Mutations in a nanobody designed against a DSBA-like thioredoxin domain-containing protein

The nanobody covers a mixed surface on its target, a DSBA-like thioredoxin domain-containing protein from Enterobacterales. One helix presents two phenylalanines, a leucine and a glutamate, while nearby loops and helices supply arginines and accessible backbone. All structures and binding outcomes here are computational predictions, and none comes from an assay.

Target sequence: MITPGADTKGALPEREKNSLVTVHYVGDPMCSWCWGIANSVRSLAQLCQQRGFQFVLTNGGLRAGGGDKWNAAFRNFLRHEWQQINLVTGQPFSYSLLELEFFNYDTEPACRAVVSASLIRPESKLHFFHETQKKFYTESADPKLPGFYQSICEESGIDFADFKKVFESRAALLETYNEFRQAREYGVNAFPSILVEKSGVMQKVITGYSSEEEILRRVLESEARIK

Starting nanobody sequence: EVQLVESGGGLVQPGGSLRLSCAASGYTFEFSDMGWYRQAPGKGREFVAAIDSRGITEYADSVKGRFTISRDNSKNTVYLQMNSLRAEDTAVYYCAAWYAISGSPPYWGQGTQVTVSS

In silico complex, binder last:
């Protein structure tokens, strides 16, 4: 291979700088408190863009495969939790899902949908994640069904037929479980979580709900502390 | 009011065993995830073990094979069986509870001291 102007042999890649900052958001589209902080996460991503930080979203697989009993006690528990999140954050909820006799709360398909969108159009990942949360929580639609994503694909500039092919592929499934593994490698065992990585040091700064102001403050303080 | 009360800590020789208990009240135990964290002198609080509402468990690498987490929903209690204890296991052990499916912030107990001395 010929490298024009190749006098940079053996030099480290320029993008590997001591000041490189990566902000990791680990969540799940069907995590209710992740919906609770959804607007704060978009503000965080905007802050990252303004500061030159990388923003990386990782799907954690809150309930990959589902398996929670969908009985009246569990539905009442979810209703109470969603009402509390609405009270604290103002995020809207539809409760129609909780009237269904059966629902498998399997979060893997929603995670795989976000991964699929990212494989097609990487810059759409956070937007696609947010729109999936919004539709699930405000329309009580079933994110396990490919048709759930048709409107979201249209809004994201993604051809739905292409999306459906990737969503149903082995490659998307494998990459989804790769993200689940990455979340565990970060030491994340609860969602939402936010971590700051700088100079090979990773610090978890948020576990669970926090206000937007607190999220932004902790990220900036963590970045400033790490040399 | 959510209350988590740890018990079962104490002084033990290396290679010994202890069983910690955490009795919970004031929340819906059957839908919660439960966990154990520990804090050694001069260190931050670190993850030890967790068990979700379905009974699926997770462990820190440093305790795998030596510690076992379990739960008894009829008693609203989570347990940590600690075997083959080492000096580096010395810490205050904290019980934590959260609703993982919603992503709630954890509730914390007051902690129980475990001391492993030769």

Residues are numbered sequentially along each chain, without an antibody numbering scheme. At the outset, binder Phe31 in CDR1 and Tyr99 and Ile101 in CDR3 cover the hydrophobic patch around target Phe74 and Phe77. Binder Asp33 and Glu58 form salt bridges with target Arg63 and Arg184, respectively. Each round mutates the current lead, initially this design.

Round 1 changes tyrosine 99 to valine and proline 105 to serine, both in CDR3. Tyr99 rests against target Phe77 and Glu81, while Pro105 grazes target Tyr209. The variant is predicted to bind much more weakly than the current lead and is dropped. It has no reliable pose. Valine may be too short to reach the helix, although the loss of proline could also contribute.

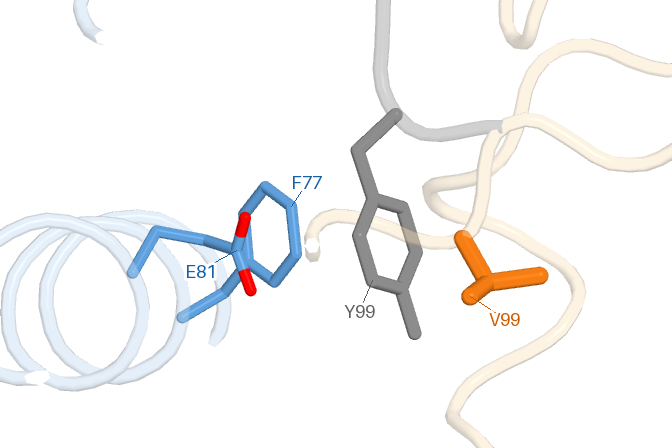
Tyrosine 99 to valine, overlaid on the earlier pose, with the old side chain in gray, the new one in orange and target Phe77 and Glu81 in blue. Throughout, dashed lines are the polar contacts of just the one model drawn; the text follows the consensus of the predictions, so the two can differ.

Round 2 changes only tyrosine 99 to tryptophan, at the same contact with target Phe77 and Glu81. This variant is expected to bind worse and is set aside. Its placement is uncertain, but a plausible reading is that the larger, rigid ring fits poorly against the helix.

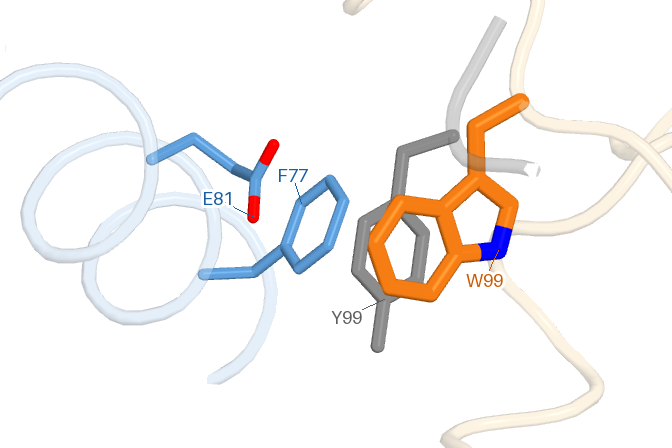
Tyrosine 99 to tryptophan, beside target Phe77 and Glu81.

Round 3 changes alanine 100 to glutamine in CDR3, where the alanine lightly brushes target Leu62 and Arg63. Relative to the current lead, the modelled interaction is neither appreciably stronger nor weaker, so alanine stays. Glutamine does settle against target Leu62, but the cost of ordering a flexible polar side chain may cancel that gain.

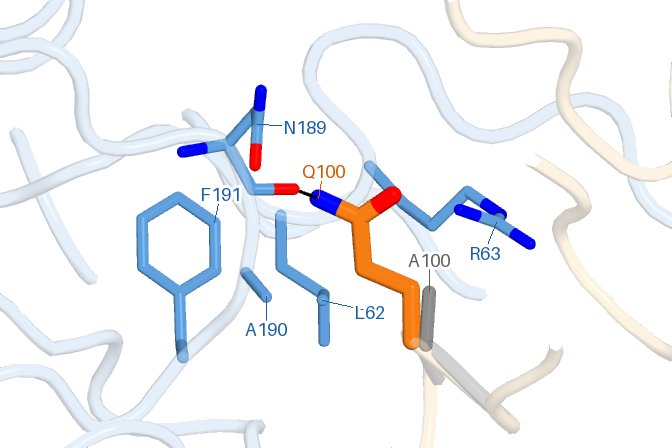
Alanine 100 to glutamine, with target Leu62, Arg63 and Asn189 to Phe191.

Round 4 changes glutamate 58 to aspartate, at the CDR2 salt bridge to target Arg184. The computed change in binding is essentially nil, and glutamate is retained. The shorter aspartate scarcely reaches the arginine, which suggests that this bridge adds little net stability, as is common for ion pairs competing with water.

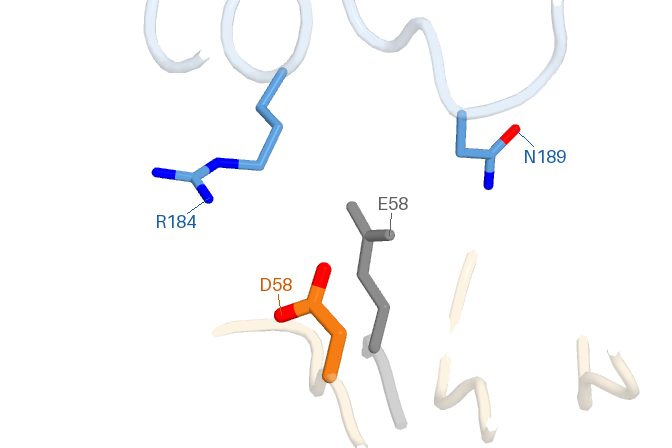
Glutamate 58 to aspartate, near target Arg184 and Asn189.

Round 5 combines glutamate 58 to glutamine with three CDR3 mutations: isoleucine 101 to tyrosine, serine 102 to glycine and glycine 103 to phenylalanine. Glu58 pairs with target Arg184, and Ile101 nestles among target Phe74, Phe77, Leu78 and Tyr105. Ser102 hydrogen bonds to target Glu81 and, backbone to backbone, to target Ser32 and Trp33. Gly103 skims a surface that includes target Cys31, Trp33 and Phe191. The combination is predicted to weaken binding and is not kept. No dependable pose emerges. Two added rings may crowd the loop, but no single mutation can be blamed.

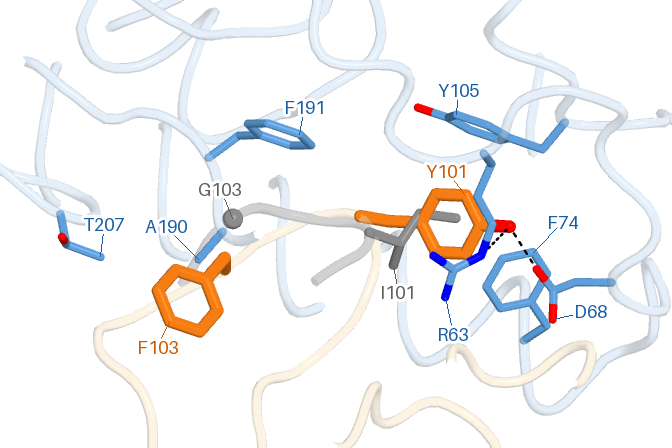
Isoleucine 101 to tyrosine and glycine 103 to phenylalanine, with target Arg63, Phe74, Tyr105 and Phe191.

Round 6 changes glutamate 58 to aspartate, tyrosine 99 to alanine, serine 102 to arginine and glycine 103 to alanine. On the target, Glu58 meets Arg184, Tyr99 and Ser102 both meet Glu81, and Gly103 lies near Cys31. Together these mutations lower predicted affinity, leaving the lead unchanged. The new contacts cannot be assigned. Since aspartate 58 alone is neutral, the CDR3 changes are the likelier cause, perhaps through lost packing and added crowding.

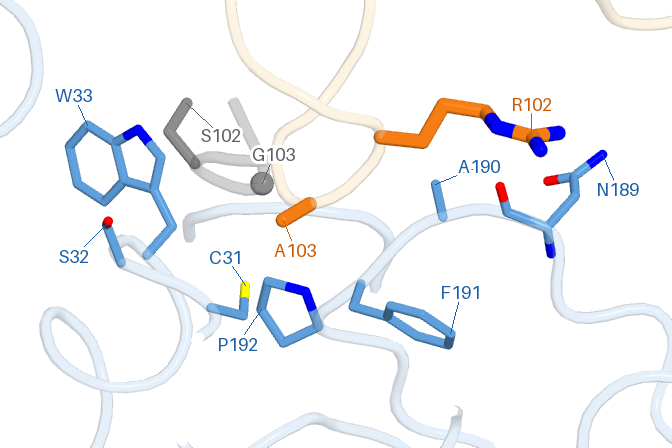
Serine 102 to arginine and glycine 103 to alanine, overlaid on the earlier pose near target Cys31, Ser32, Trp33 and Phe191.

Round 7 changes phenylalanine 31 to leucine in CDR1 and serine 53 to glycine in CDR2. Phe31 lies across target Ala73, Phe74 and Phe77, and Ser53 hydrogen bonds to target Arg63. The variant is predicted to bind more weakly than the current lead and is discarded. Its position on the target is unresolved. Loss of aromatic packing, loss of the serine hydroxyl or both could be responsible.

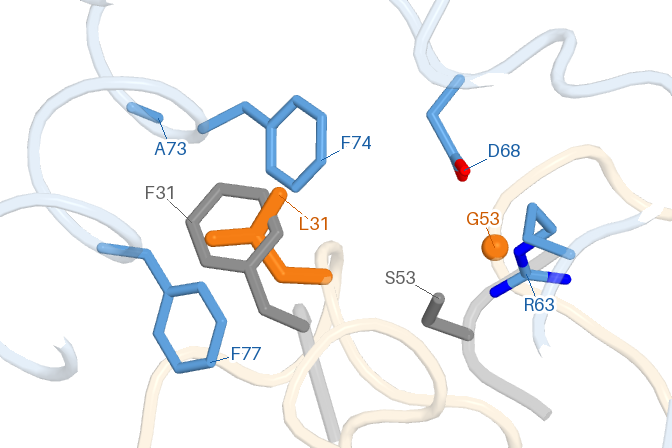
Phenylalanine 31 to leucine and serine 53 to glycine, with target Arg63, Ala73, Phe74 and Phe77.

Round 8 changes aspartate 52 to proline in CDR2 and tryptophan 98 to tyrosine in CDR3. Asp52 makes glancing contact with target Arg63, as Trp98 does with target Asn189 and Ala190. The variant is expected to bind better and becomes the current lead. Neither new residue holds a persistent contact. Binder Arg54 gains a salt bridge to target Asp68, while binder Asp33 and Ser53 lose their bonds to target Arg63, and binder Glu58 its bridge to target Arg184. These contacts do not readily explain the improvement.

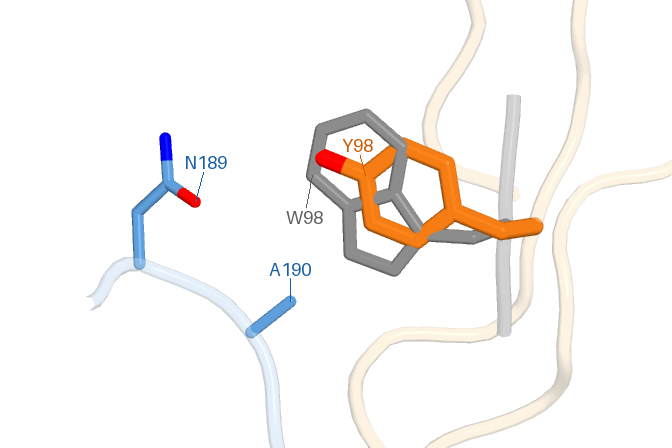
Tryptophan 98 to tyrosine, beside target Asn189 and Ala190.

Round 9 changes glycine 103 to valine. The glycine lies just within reach of target Cys31, Trp33, Phe191, Pro192 and Gly208. Relative to the current lead, the modelled interaction is much weaker, and glycine stays. The variant finds no convincing pose. There is probably no room for a branched side chain, or the loop may need backbone angles that favor glycine.

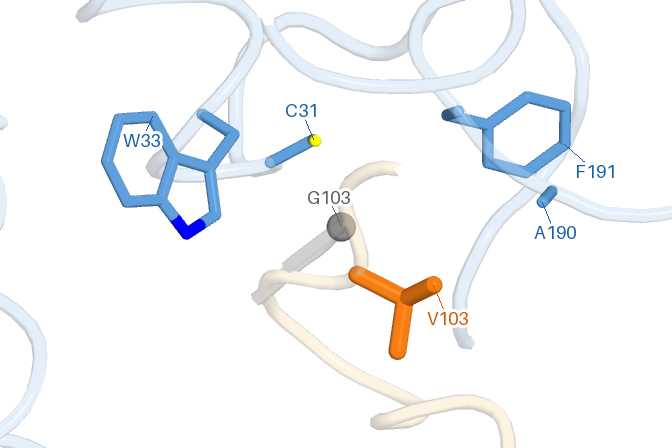
Glycine 103 to valine, among target Cys31, Trp33, Ala190 and Phe191.

Round 10 changes glutamate 30 to serine, proline 52 back to aspartate, tyrosine 99 to methionine and proline 105 to glycine. Glu30 in CDR1 grazes target Ala73, and Pro52 has no regular partner. Tyr99 leans on target Phe77 and Glu81, and Pro105 now rests on target Trp33 and Tyr209. The computed change in binding is a large increase, and all four mutations are carried forward.

The nanobody shifts on the target. Met99 keeps the contact with target Phe77, Asp52 and Gly105 brush target Arg63 and Gly208, respectively, and Ser30 makes no lasting contact. Binder Asp33 and Ser53 regain their bonds to target Arg63, and Ser53 adds one to target Asp68. In exchange, binder Arg54 loses its bridge to target Asp68, Ile101 leaves target Phe77, and Ser102 loses its backbone bond to target Ser32. A more pliable CDR3 and the restored polar network may both help, but their contributions cannot be separated here.

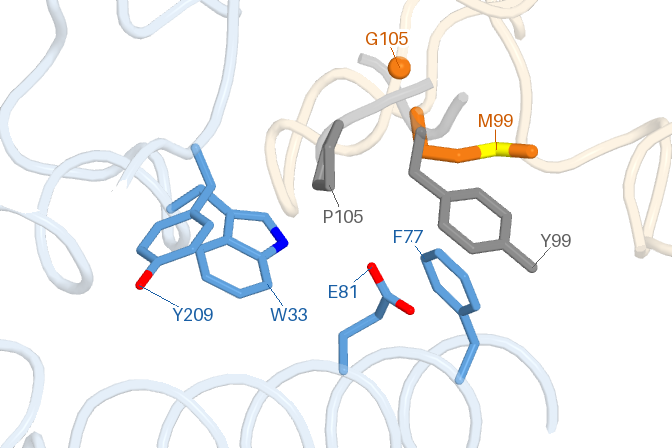
Tyrosine 99 to methionine and proline 105 to glycine, with target Trp33, Phe77, Glu81 and Tyr209.

Round 11 changes arginine 54 to aspartate and isoleucine 101 to methionine. Arg54 in CDR2 lies against target Gly67 and the like-charged Arg63, and hydrogen bonds to the backbone of target Gly66. Ile101 now bonds through its backbone to target Ser32 and fits among target Arg63, Phe74, Leu78 and Tyr105. The pair is predicted to weaken binding greatly and is rejected. No trustworthy pose is available. Aspartate might be repelled by target Asp68, and methionine might fill the hydrophobic site less snugly.

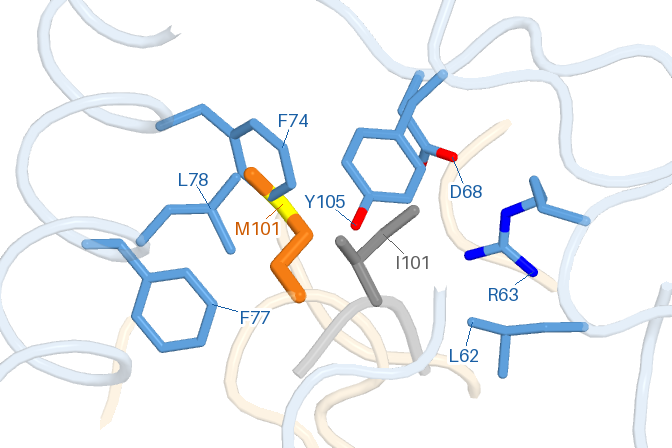
Isoleucine 101 to methionine, overlaid on the earlier pose among target Arg63, Phe74, Leu78 and Tyr105.

Round 12 changes alanine 50 to leucine, arginine 54 to tyrosine, glutamate 58 to aspartate and tyrosine 98 to tryptophan. Ala50 in CDR2 has no consistent target contact, Arg54 holds the target loop around Gly66, and Glu58 again pairs with target Arg184. Tyr98 now sits against target Ala190 and hydrogen bonds to the backbone of target Phe191. These mutations sharply lower predicted affinity, and none is kept. The pose is uncertain, but disruption of the hydrogen bonds from positions 54 and 98 is one possible cause.

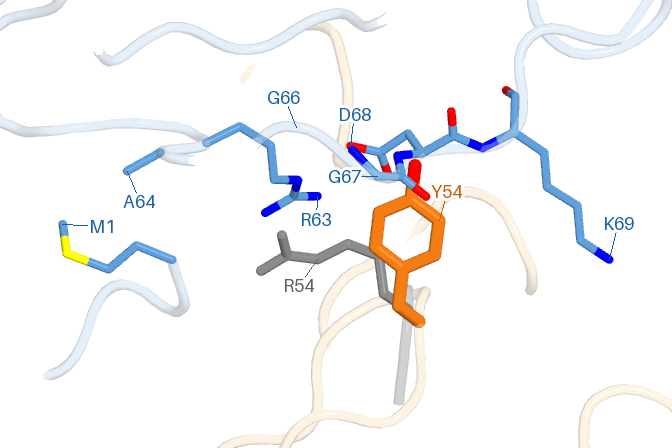
Arginine 54 to tyrosine, overlaid on the earlier pose near target Arg63, Gly66, Gly67 and Asp68.

Round 13 changes phenylalanine 31 to isoleucine, aspartate 52 to serine, serine 102 to asparagine and glycine 103 to leucine. Phe31 covers target Ala73, Phe74 and Phe77, and Asp52 borders target Arg63. Ser102 bonds to target Trp33 and Glu81, while Gly103 skims target Cys31, Trp33 and Phe191. The variant is predicted to bind far more weakly than the current lead and is dropped. It cannot be placed reliably. Crowding at position 103 would agree with the valine result, though the other mutations may share responsibility.

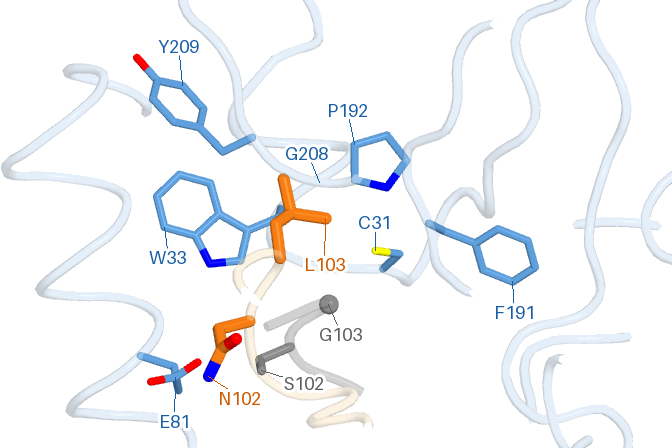
Glycine 103 to leucine and serine 102 to asparagine, overlaid on the earlier pose with target Cys31, Trp33, Glu81 and Phe191.

Round 14 changes arginine 54 to glycine and tyrosine 98 to tryptophan. The old residues hydrogen bond to the target backbone at Gly66 and Phe191, respectively. The variant is expected to bind much worse, so the lead stands. Its contacts are unresolved. Glycine has no side chain and tryptophan lacks the tyrosine hydroxyl, so both anchors may be compromised.

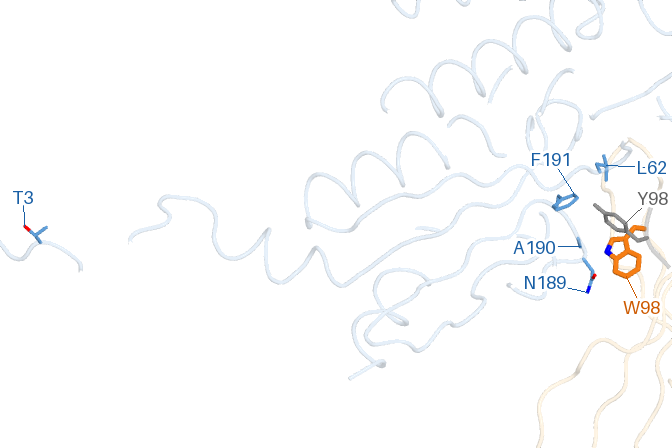
Tyrosine 98 to tryptophan, near target Leu62, Asn189, Ala190 and Phe191.

Round 15 changes arginine 54 to asparagine and alanine 100 to serine. Arg54 contacts target Arg63, Gly66 and Gly67, and Ala100 now rests on target Leu62. Relative to the current lead, the modelled interaction is much weaker, and neither mutation is adopted. Asn54 has no stable hold on the target, and Ser100 only brushes target Leu62 and Arg63. Binder Asp33 loses its bridge to target Arg63, and Ser53 its bond to target Asp68. The backbone bond with target Ser32 passes from binder Ile101 to Ser102, and both residues gain contact with target Phe77. That extra packing apparently cannot offset the loosened grip on the loop around target Arg63.

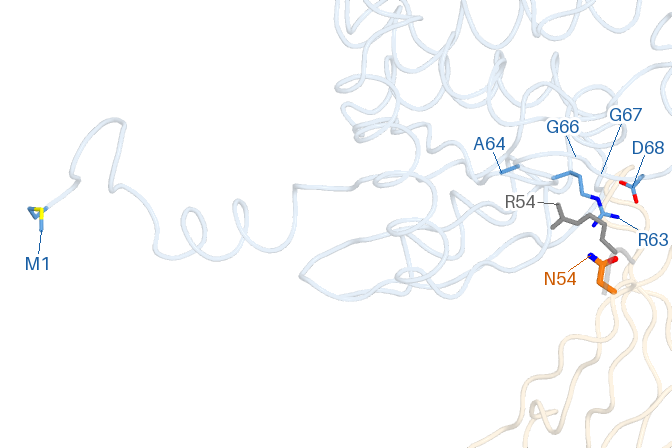
Arginine 54 to asparagine, beside target Arg63, Gly66, Gly67 and Asp68.

Round 16 changes aspartate 52 to alanine, at a position with only marginal contact to target Arg63. The computed change in binding is a large decrease, and aspartate is retained. Alanine has no persistent partner. Binder Asp33 again loses its bridge to target Arg63, Ser53 its bond to target Asp68, and Ile101 its backbone pairing with target Ser32. Binder Ser102 takes over that pairing, Arg54 bridges to target Asp68, and Ile101 reaches target Phe77. Asp52 therefore seems to organize its neighbours around target Arg63. The Asp33 bridge also disappears with proline in round 8, where the accompanying mutation or the different pose may have masked the cost.

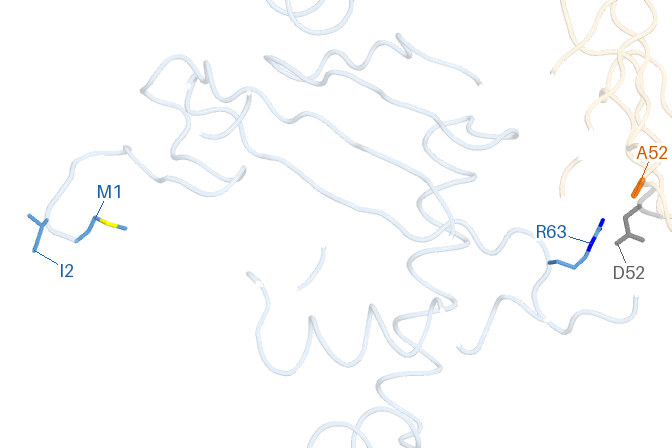
Aspartate 52 to alanine, with target Met1, Ile2 and Arg63.

Round 17 changes alanine 50 to asparagine, at a CDR2 position without consistent target contact. The mutation is predicted to strengthen binding and is kept. Asparagine has no regular partner on the target either, so the contacts leave the gain unexplained. An indirect effect on the binder's loops is possible.

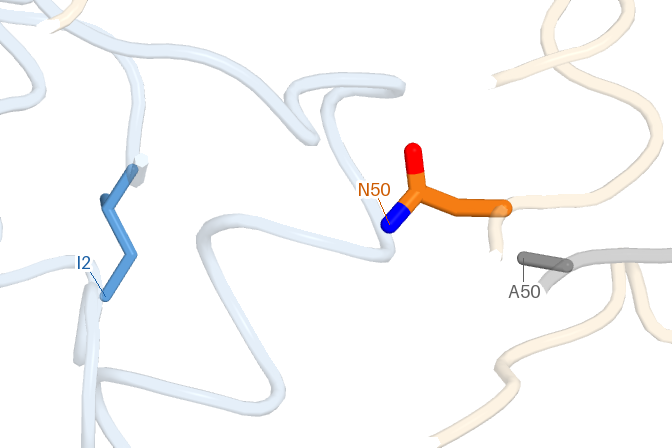
Alanine 50 to asparagine, near target Ile2.

This variant is the best design overall and is predicted to bind far better than the start. It carries glutamate 30 to serine, alanine 50 to asparagine, tryptophan 98 to tyrosine, tyrosine 99 to methionine and proline 105 to glycine.

Final nanobody sequence: EVQLVESGGGLVQPGGSLRLSCAASGYTFSFSDMGWYRQAPGKGREFVANIDSRGITEYADSVKGRFTISRDNSKNTVYLQMNSLRAEDTAVYYCAAYMAISGSGPYWGQGTQVTVSS

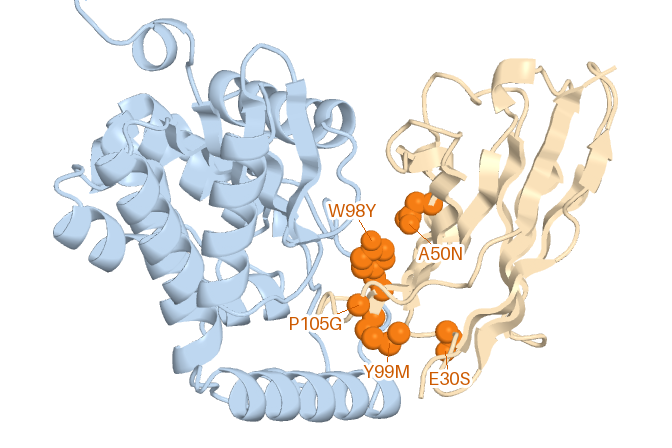
The final complex, with the target in pale blue, the binder in pale orange and side chains that differ from the start as orange spheres.

The predictions favor a binder that covers the target helix around Phe74 and Phe77 with hydrophobic side chains: aromatic Phe31, flexible Met99 and branched Ile101. They favor small residues immediately afterward, with Ser102 and Ser104 hydrogen bonding to target Trp33 and Glu81, and glycine at 103. Around target Arg63 and Asp68, the preferred arrangement is a polar network of binder Asp33, Ser53 and Arg54, apparently supported by Asp52. Binder Tyr98 adds packing against target Ala190 and Thr207, and asparagine is preferred to alanine at 50, whereas the salt bridge from position 58 appears dispensable in the starting design.

Single mutations argue against tryptophan at 99, valine at 103 and alanine at 52. Every variant replacing binder Phe31, Arg54, Ile101 or Ser102 is also predicted to bind worse, although each carries other mutations as well. Light contact is no guarantee that a position is free to vary, since Asp52 and Gly103 hardly touch this target, yet a substitution at either can sharply reduce predicted binding.